The surface that this nanobody covers on its target, an HPr domain-containing protein from Desulfobulbaceae bacterium A2, is mostly helical. Nonpolar side chains lie among a few charged ones, with short stretches of loop at the margins.

The target sequence is: MREERCLTVCNARGVHCRVATCLKEIADAYPGTISLVTGDQEACCDSVLAVLGLGLERGVQVTVRAEGADVSKVLDAVSTLLAMEQDP

The starting nanobody is: QVQLVESGGGVVQPGRSLRLSCAASGSTSSISTMGWYRQAPGKQRELVASIIVATGYTNYADSVKGRFTISRDNSKNTMYLQMNSLKPEDTAVYYCYADTFVEEGGIVVGTYKYWGQGTQVTVSS

The two are predicted to dock like this:
């Protein structure tokens, strides 16, 4: 199963190291794949460096792509993380 | 910096339930993930269940899905593992763990894992 969501980055410092580390934790726990897409760039969430390379700042919209089982559950987790205004 | 205290292990008959607890203290605001590993005699330590603190996202080993439930009480920094429908193959030492953020110069550079001392669970007929 494959699903996408368009999410807004709400952390005051964007998707910086602490947020990217939490994304990696979700990706490592998820048996399928999770990626972030912005424009024509895509980063696998299991790579902190790739995610940081997207340069996602506060207020930016990003598409989250998930493929595998329980896609709604994992997309809910990513949505919760990106919606946090304070560091996780 | 983080201390983990486990409880709730014991000896039970197949088909019964146990609830494990893990209380975290110290630098608990640095905890990113908590969970349980287990190790049976002669086997490698294996992940049983985990919960990501910021999101509540849970993960389970296939062997325990539908029987075990991990949860966390944020107000007490305590994590639980409810183990239902126990089988002899669940016999193991269960270890609580916590992953914590590692920062250098105010930047997260990785995680560090803390372990509890382990609690024995024995399922025997």
């Amino acid at each position: 199963m494959r699903e996408e969501r368009c999410l807004t980055v709400c952390n005051a410092r964007g998707v910086h190291c602490r947020v990217a580390t939490c994304l990696k934790e979700i990706a490592d726990a998820y048996p399928g794949t999770i990626s972030l897409v912005t424009g024509d760039q895509e980063a696998c969430c299991d790579s902190v460096l790739a995610v940081l390379g997207l340069g996602l700042e506060r207020g930016v919209q990003v598409t989250v792509r998930a493929e595998g089982a329980d896609v709604s559950k994992v997309l809910d987790a990513v949505s919760t993380l990106l919606a946090m205004e304070q560091d996780p | 910096q983080v201390q983990l205290v486990e409880s709730g292990g014991g000896v039970v008959q197949p088909g019964r339930s146990l609830r494990l607890s893990c209380a975290a203290s110290g630098s608990t605001s640095s905890i990113s993930t908590m969970g349980w590993y287990r190790q049976a005699p002669g086997k490698q330590r294996e992940l049983v269940a985990s919960i990501i603190v910021a999101t509540g996202y849970t993960n389970y080993a296939d062997s325990v899905k539908g029987r075990f439930t991990i949860s966390r009480d944020n107000s007490k920094n305590t994590m639980y593992l409810q183990m239902n429908s126990l089988k002899p193959e669940d016999t193991a030492v269960y270890y609580c763990y916590a992953d914590t953020f590692v920062e250098e110069g105010g930047i997260v550079v990785g995680t560090y894992k803390y372990w509890g001392q382990g609690t024995q669970v024995t399922v025997s007929s």

Residues are numbered sequentially along each chain, not by an antibody scheme. All structures and binding effects here are computed rather than measured, and may be mistaken.

At the outset, the binder's CDR1 hydrogen-bonds to target E25. CDR2 lies across target I26, A29 and the stretch from K73 to P88, while CDR3 covers target C17 through C22. Each variant is compared with the parent sequence, the best design up to that point. Mutations are always in the binder.

The predicted outcome of I52->F with V108->T is a gain in binding. In CDR2, F52 keeps the isoleucine's contacts with target E25 and I26 and reaches A29. In CDR3, T108 packs against target C17, R18 and T21 as valine does, while its hydroxyl adds a hydrogen bond to R18. Either could outweigh the lost bond between binder T33 and target E25. Both mutations enter the parent sequence.

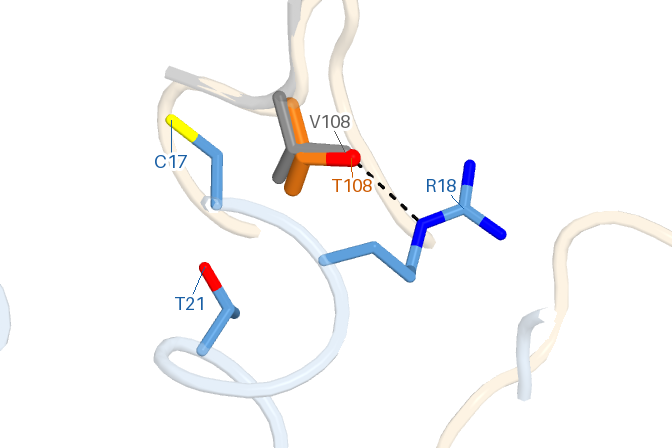
V108->T beside target C17, R18 and T21, with the old side chain gray, the new one orange and target residues blue, as in all the close-ups. Each close-up shows one of several predicted models, with close polar atoms joined by dashes; the text counts only contacts that most of the models share.

Once S32->T and E103->F are in the sequence, modelled affinity is much lower. In the parent, CDR1's S32 hydrogen-bonds to target E25 and CDR3's E103 forms a salt bridge with target R18. The variant has no reliable pose. Phenylalanine cannot pair with arginine's charge, a plausible cause, though the added methyl at 32 may also matter. Neither is kept.

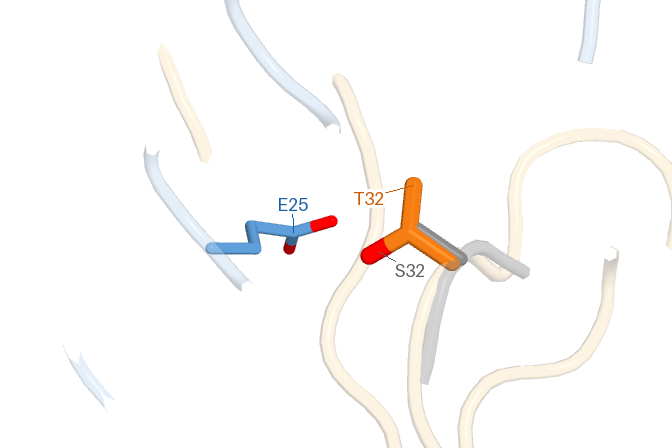
S32->T near target E25, with the variant laid onto the earlier design's pose.

T33->S with Y112->E is expected to leave the binder holding the target more tightly. T33 in CDR1 only grazes target E25, and neither S33 nor either residue at CDR3 position 112 makes a steady contact. Binder T111 does gain a hydrogen bond to target E25, so the benefit may be indirect. Both are carried forward.

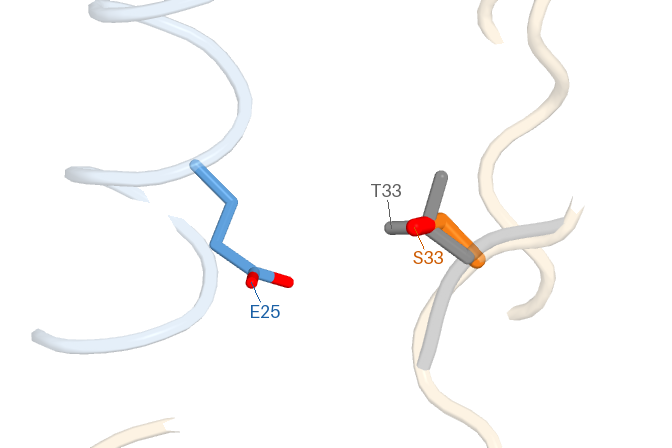
T33->S near target E25.

Versus the parent sequence, Y57->F with F101->Y is predicted to bind about equally well. The CDR2 ring at 57 still lies against target I26, K73, V74 and A77, and adds Y30. The CDR3 ring at 101 stays on target R18, T21 and C22, while binder S32 loses its bond to E25. Both sites seem to care more about the ring than the hydroxyl. The parent stands.

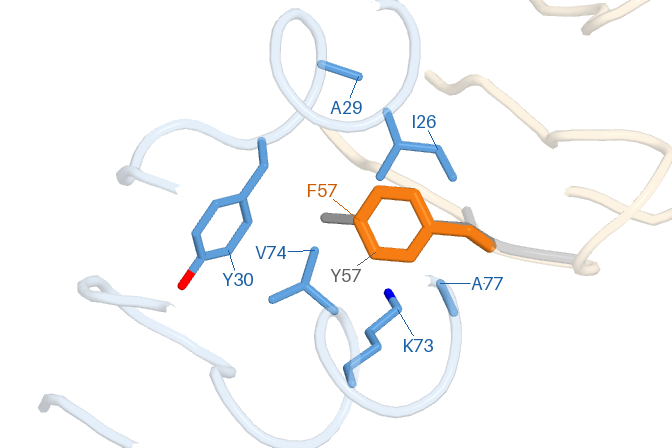
Y57->F among target I26, A29, Y30, K73, V74 and A77.

The computed outcome of A54->V, T55->H and F101->L is a large loss of binding. In the parent, CDR2's small A54 sits against target M84 and P88, and T55 against A77, T80 and L81. Enlarging both may crowd this patch, while leucine removes the ring from target R18, T21 and C22. No dependable pose emerges to test either idea, and the variant is dropped.

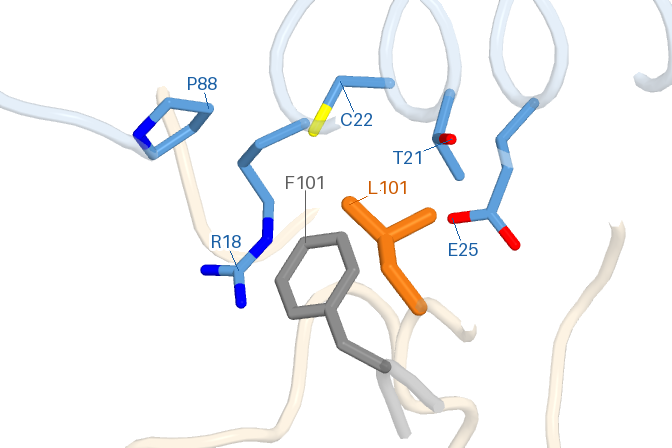
F101->L near target R18, T21, C22, E25 and P88, with the variant laid onto the earlier design's pose.

With F52->I, T55->V and D99->N in place, predicted affinity is higher. D99 in CDR3 holds a negative charge close to target E25; neutral N99 removes that repulsion and hydrogen-bonds to it. V55 trades a hydroxyl for a methyl, keeping target A77, T80 and L81 and adding nonpolar I26. The restored I52 gives up target A29, which binder Y57 takes over. Binder S33 now bonds to target E25 as T111 lets go. The credit cannot be divided, and all three join the parent sequence.

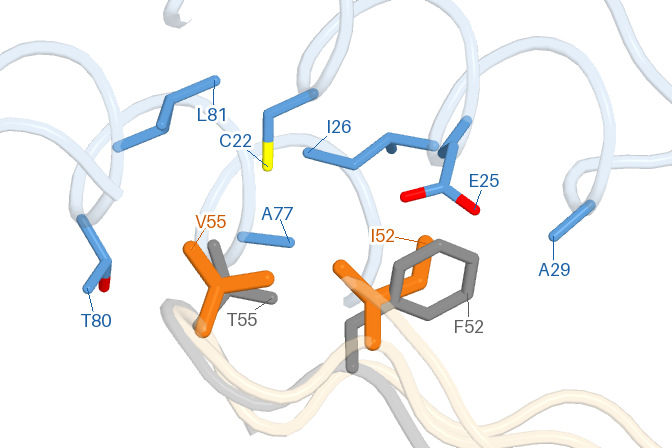
T55->V and F52->I among target C22, E25, I26, A29, A77, T80 and L81.

S33->T, Y57->T and N99->D probably leave the binder far less tightly bound, according to the prediction. T33 keeps the hydrogen bond to target E25, but D99 brings back the like charge. Where tyrosine covers target A29, K73, V74 and A77, the short T57 merely brushes K73 and A77, and binder T58 loses its side-chain bond to K73. Repulsion and lost packing may both contribute. The variant is discarded.

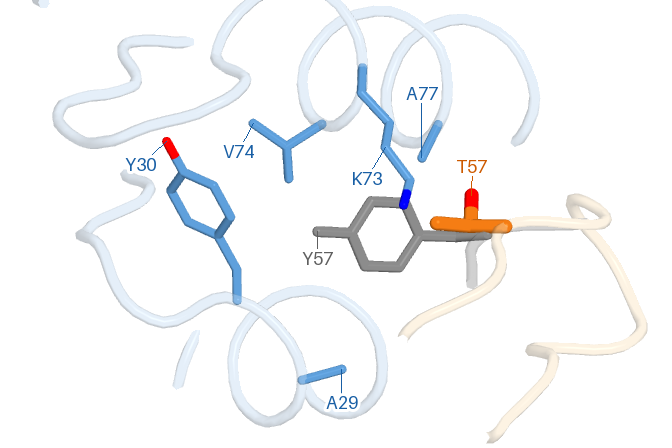
Y57->T near target A29, Y30, K73, V74 and A77.

Against the parent, F101->Y with G110->R binds about as well in the model. Y101 stays on target R18 and T21 but leaves P88, which the parent's phenylalanine now reaches. G110 in CDR3 hardly meets target T21, and arginine finds no lasting partner, so its charge seems to add nothing. Neither is adopted.

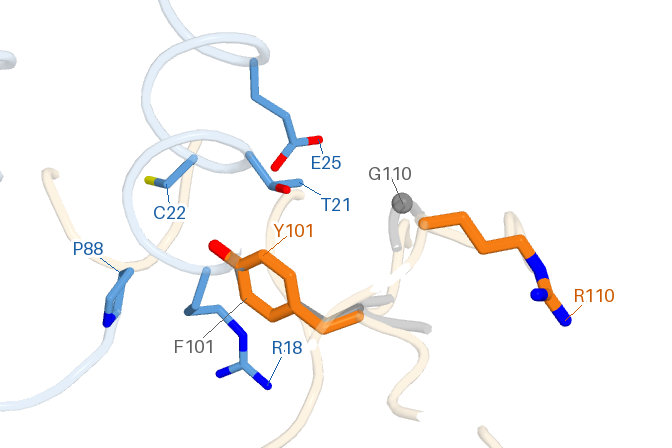
F101->Y and G110->R near target R18, T21, C22, E25 and P88.

The predicted outcome of I52->V with E103->D is no real change in binding. Each side chain becomes a carbon shorter yet keeps its role: V52 rests on target E25 and I26, and D103 forms the salt bridge with R18. Both sites appear to tolerate shortening when the chemistry is preserved. The parent is retained.

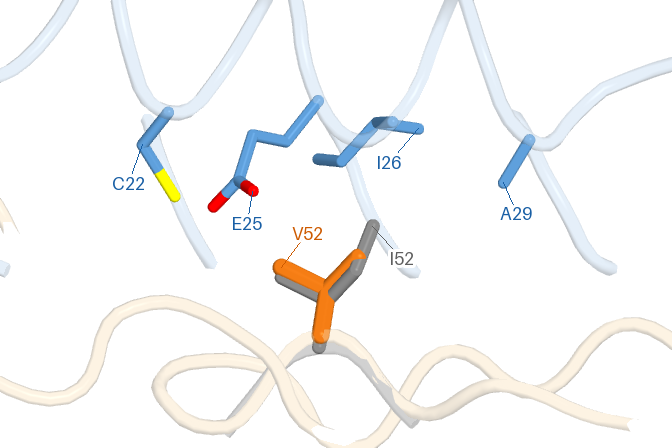
I52->V beside target C22, E25, I26 and A29.

Once T58->S and F101->L are introduced, computed affinity is lower. In CDR2, S58 keeps the backbone hydrogen bond to target K73 but loses the side-chain one. L101 touches only target R18, whereas the broader phenyl ring also spans T21 and P88, and binder T108 loses its bond to R18. Both loops thus give up contacts, which may explain the loss. Neither mutation stays.

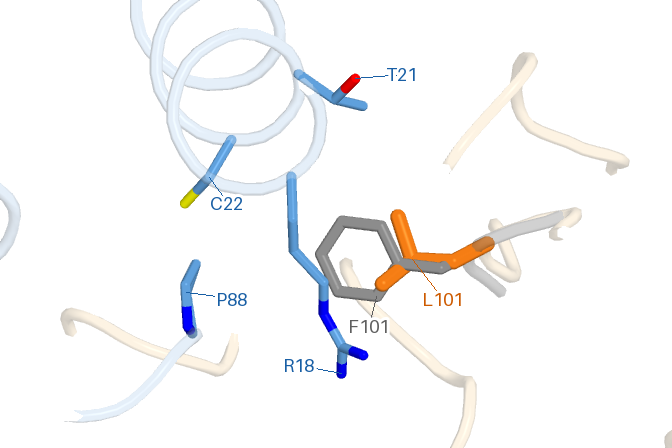
F101->L near target R18, T21, C22 and P88.

I52->A, Y57->D and I107->Y are expected to leave the binder much more weakly bound. The variant cannot be placed with confidence. Alanine offers less to target E25 and I26, and aspartate puts a charge where the ring covers nonpolar A29, V74 and A77. In CDR3, tyrosine replaces the smaller isoleucine that meets target C17. Any of these could be responsible, and none is kept.

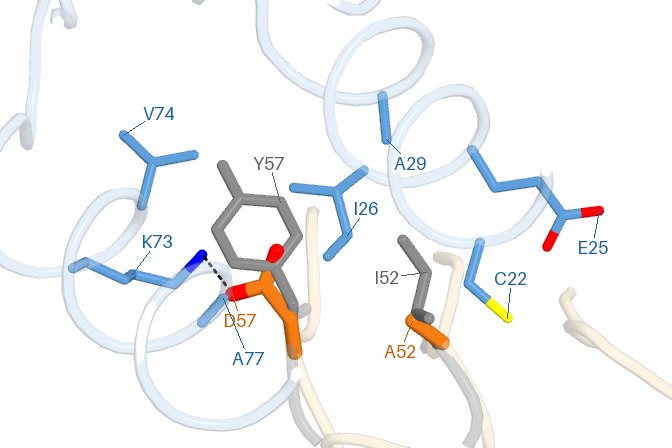
Y57->D and I52->A near target C22, E25, I26, A29, K73, V74 and A77.

Versus the parent sequence, I52->P, Y57->A and F101->Y together are predicted to bind far worse. Again the pose is uncertain. Y101 is tolerated in earlier variants, so suspicion falls on CDR2: alanine cannot reach across target A29, K73, V74 and A77, and proline may distort the backbone facing E25 and I26. The parent stands.

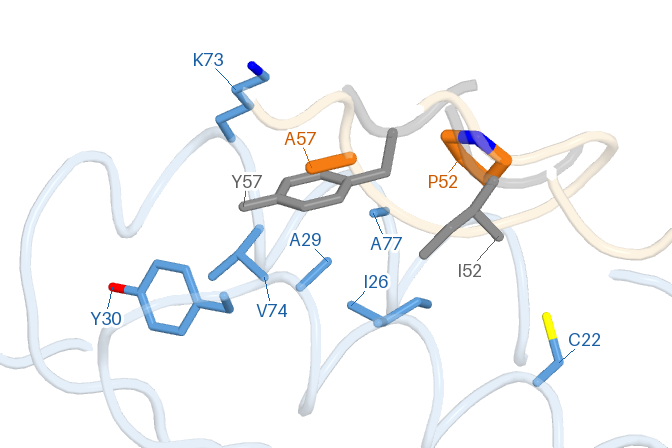
Y57->A and I52->P near target C22, I26, A29, Y30, K73, V74 and A77, with the variant laid onto the earlier design's pose.

The modelled outcome of S33->T with I52->L is a loss of binding. T33 still hydrogen-bonds to target E25, L52 still lies on E25 and I26, and binder F101 even gains target C22. These contacts do not explain the decline, and the pair is set aside.

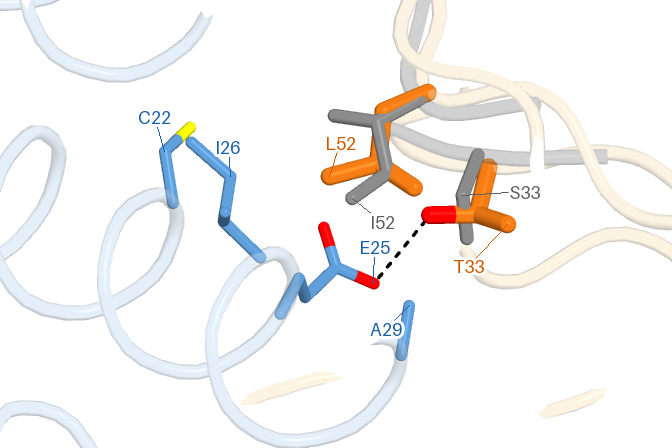
I52->L and S33->T beside target C22, E25, I26 and A29.

With V55->I, Y57->P and N59->L in CDR2, predicted affinity is much lower. I55 meets the same target residues as valine, but P57 retains only A77 from the tyrosine's footprint. L59 still touches target A29 yet cannot make asparagine's hydrogen bond to its backbone. New framework contacts, binder L47 on target A29 and a salt bridge from binder K65 to target D70, apparently fail to compensate. The variant is dropped.

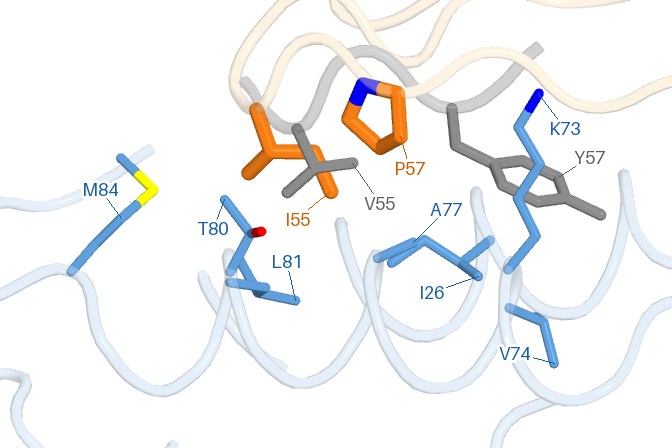
V55->I and Y57->P among target I26, K73, V74, A77, T80, L81 and M84.

I52->F with G110->Y probably leaves the binder holding far less tightly in the model. F52 again reaches target A29, while Y110 makes no steady contact. Binder Y57 shifts from target A29 to I26, and V55 loses I26 and A77, although T111 gains a bond to E25. Since F52 also appears in an improved variant, its effect may depend on neighbors such as V55, or Y110 may be the cause. Neither is kept.

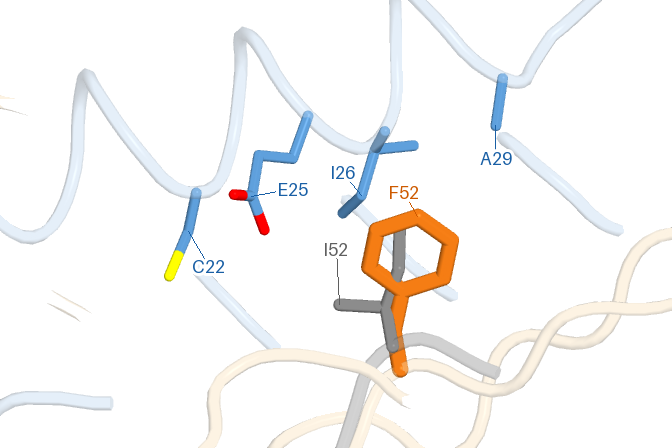
I52->F beside target C22, E25, I26 and A29.

Compared with the parent, N59->D with T111->L is predicted to bind about equally well. D59 stays against target A29 but loses the backbone hydrogen bond. In CDR3, L111 packs on target T21 and E25, which threonine only skims, while binder V55 slips off I26 and T108 off T21. Gains and losses may cancel, and the parent is unchanged.

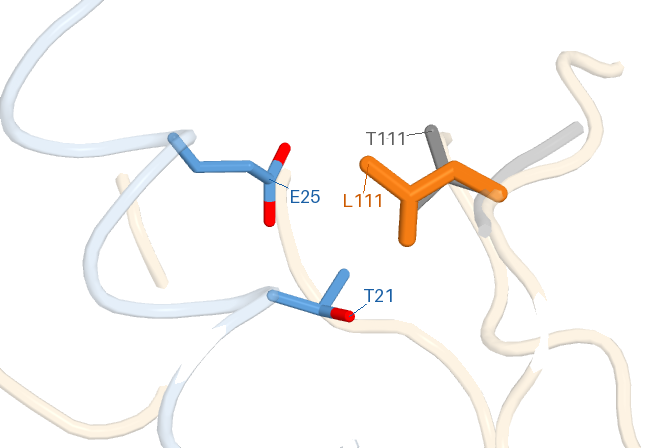
T111->L beside target T21 and E25.

The computed outcome of T108->I with T111->I is a loss of binding. I108 keeps target C17 and R18 but loses T21 and, lacking a hydroxyl, the hydrogen bond to R18. I111 settles on target T21, while binder I107 leaves C17 and F101 leaves P88. The added nonpolar bulk seems a poor exchange for the polar contact, and neither mutation is retained.

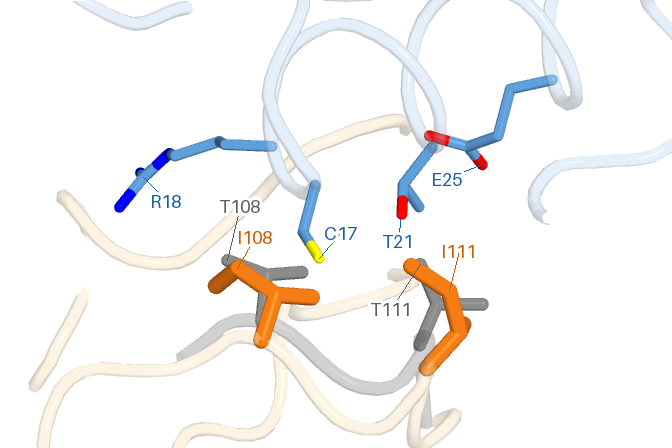
T108->I and T111->I near target C17, R18, T21 and E25.

Once A54->I, Y57->M and T108->I are in the sequence, expected affinity is much lower. I54 still meets target M84 and P88. Flexible M57 gains target I26 but loses V74, and binder T58 loses its side-chain bond to K73. I108 again forfeits the bond to target R18. Nonpolar character alone may not replace the ring at 57, though its share is not isolated. The variant is discarded.

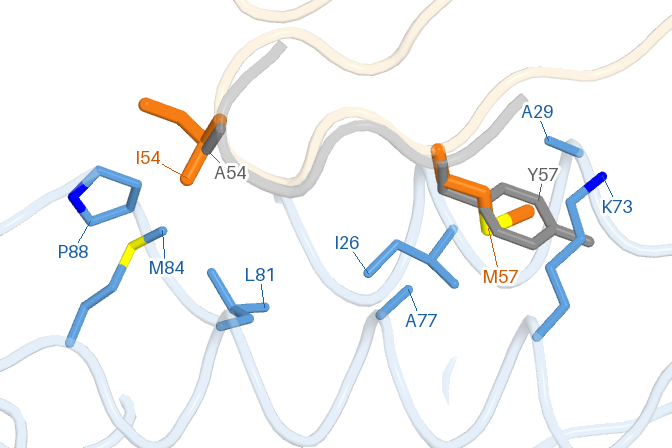
Y57->M and A54->I among target I26, A29, K73, A77, L81, M84 and P88.

S32->H with V55->Q is predicted to leave the binder far more loosely bound. H32 keeps the hydrogen bond to target E25 and also packs against it. Q55 loses target A77 and brings a polar amide against I26 and L81, a plausible mismatch. Binder T58 loses its side-chain bond to target K73, F101 leaves P88 and I107 leaves C17. The parent stands.

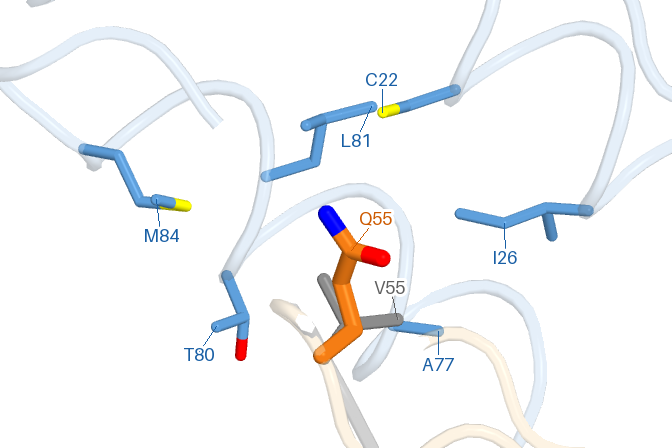
V55->Q among target C22, I26, A77, T80, L81 and M84.

The best design overall carries T33->S, T55->V, D99->N, V108->T and Y112->E. It is predicted to bind far better than the start, with a confidently modelled interface.

Its sequence is: QVQLVESGGGVVQPGRSLRLSCAASGSTSSISSMGWYRQAPGKQRELVASIIVAVGYTNYADSVKGRFTISRDNSKNTMYLQMNSLKPEDTAVYYCYANTFVEEGGITVGTEKYWGQGTQVTVSS

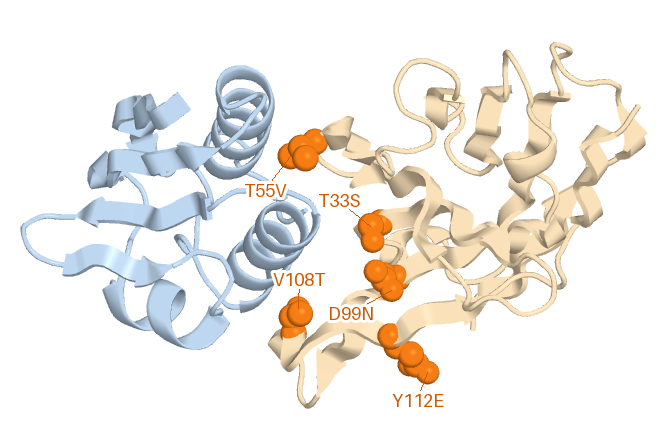
The whole final complex, with the target pale blue, the binder pale orange and side chains that differ from the start as orange spheres.

The predictions favor a binder that surrounds target E25 with neutral hydrogen-bond donors, here S32, S33 and N99, and avoids a nearby negative charge. Target R18 is best met by an acid at 103, a threonine at 108 and an aromatic ring at 101, with I107 covering neighboring C17.

On the nonpolar face, they favor isoleucine or valine at 52 against target I26, a small alanine at 54 by M84 and P88, and valine at 55 over A77 and L81. Position 57 calls for tyrosine or phenylalanine, beside T58 bonding to target K73 and N59 resting on A29. Every variant without a ring at 57 is predicted to bind far worse, and leucine at 101, isoleucine at 108 and enlarged residues at 54 or 55 appear only in variants with weaker predicted binding. Because the mutations arrive in groups, these preferences are inferences, firmest where the same pattern recurs.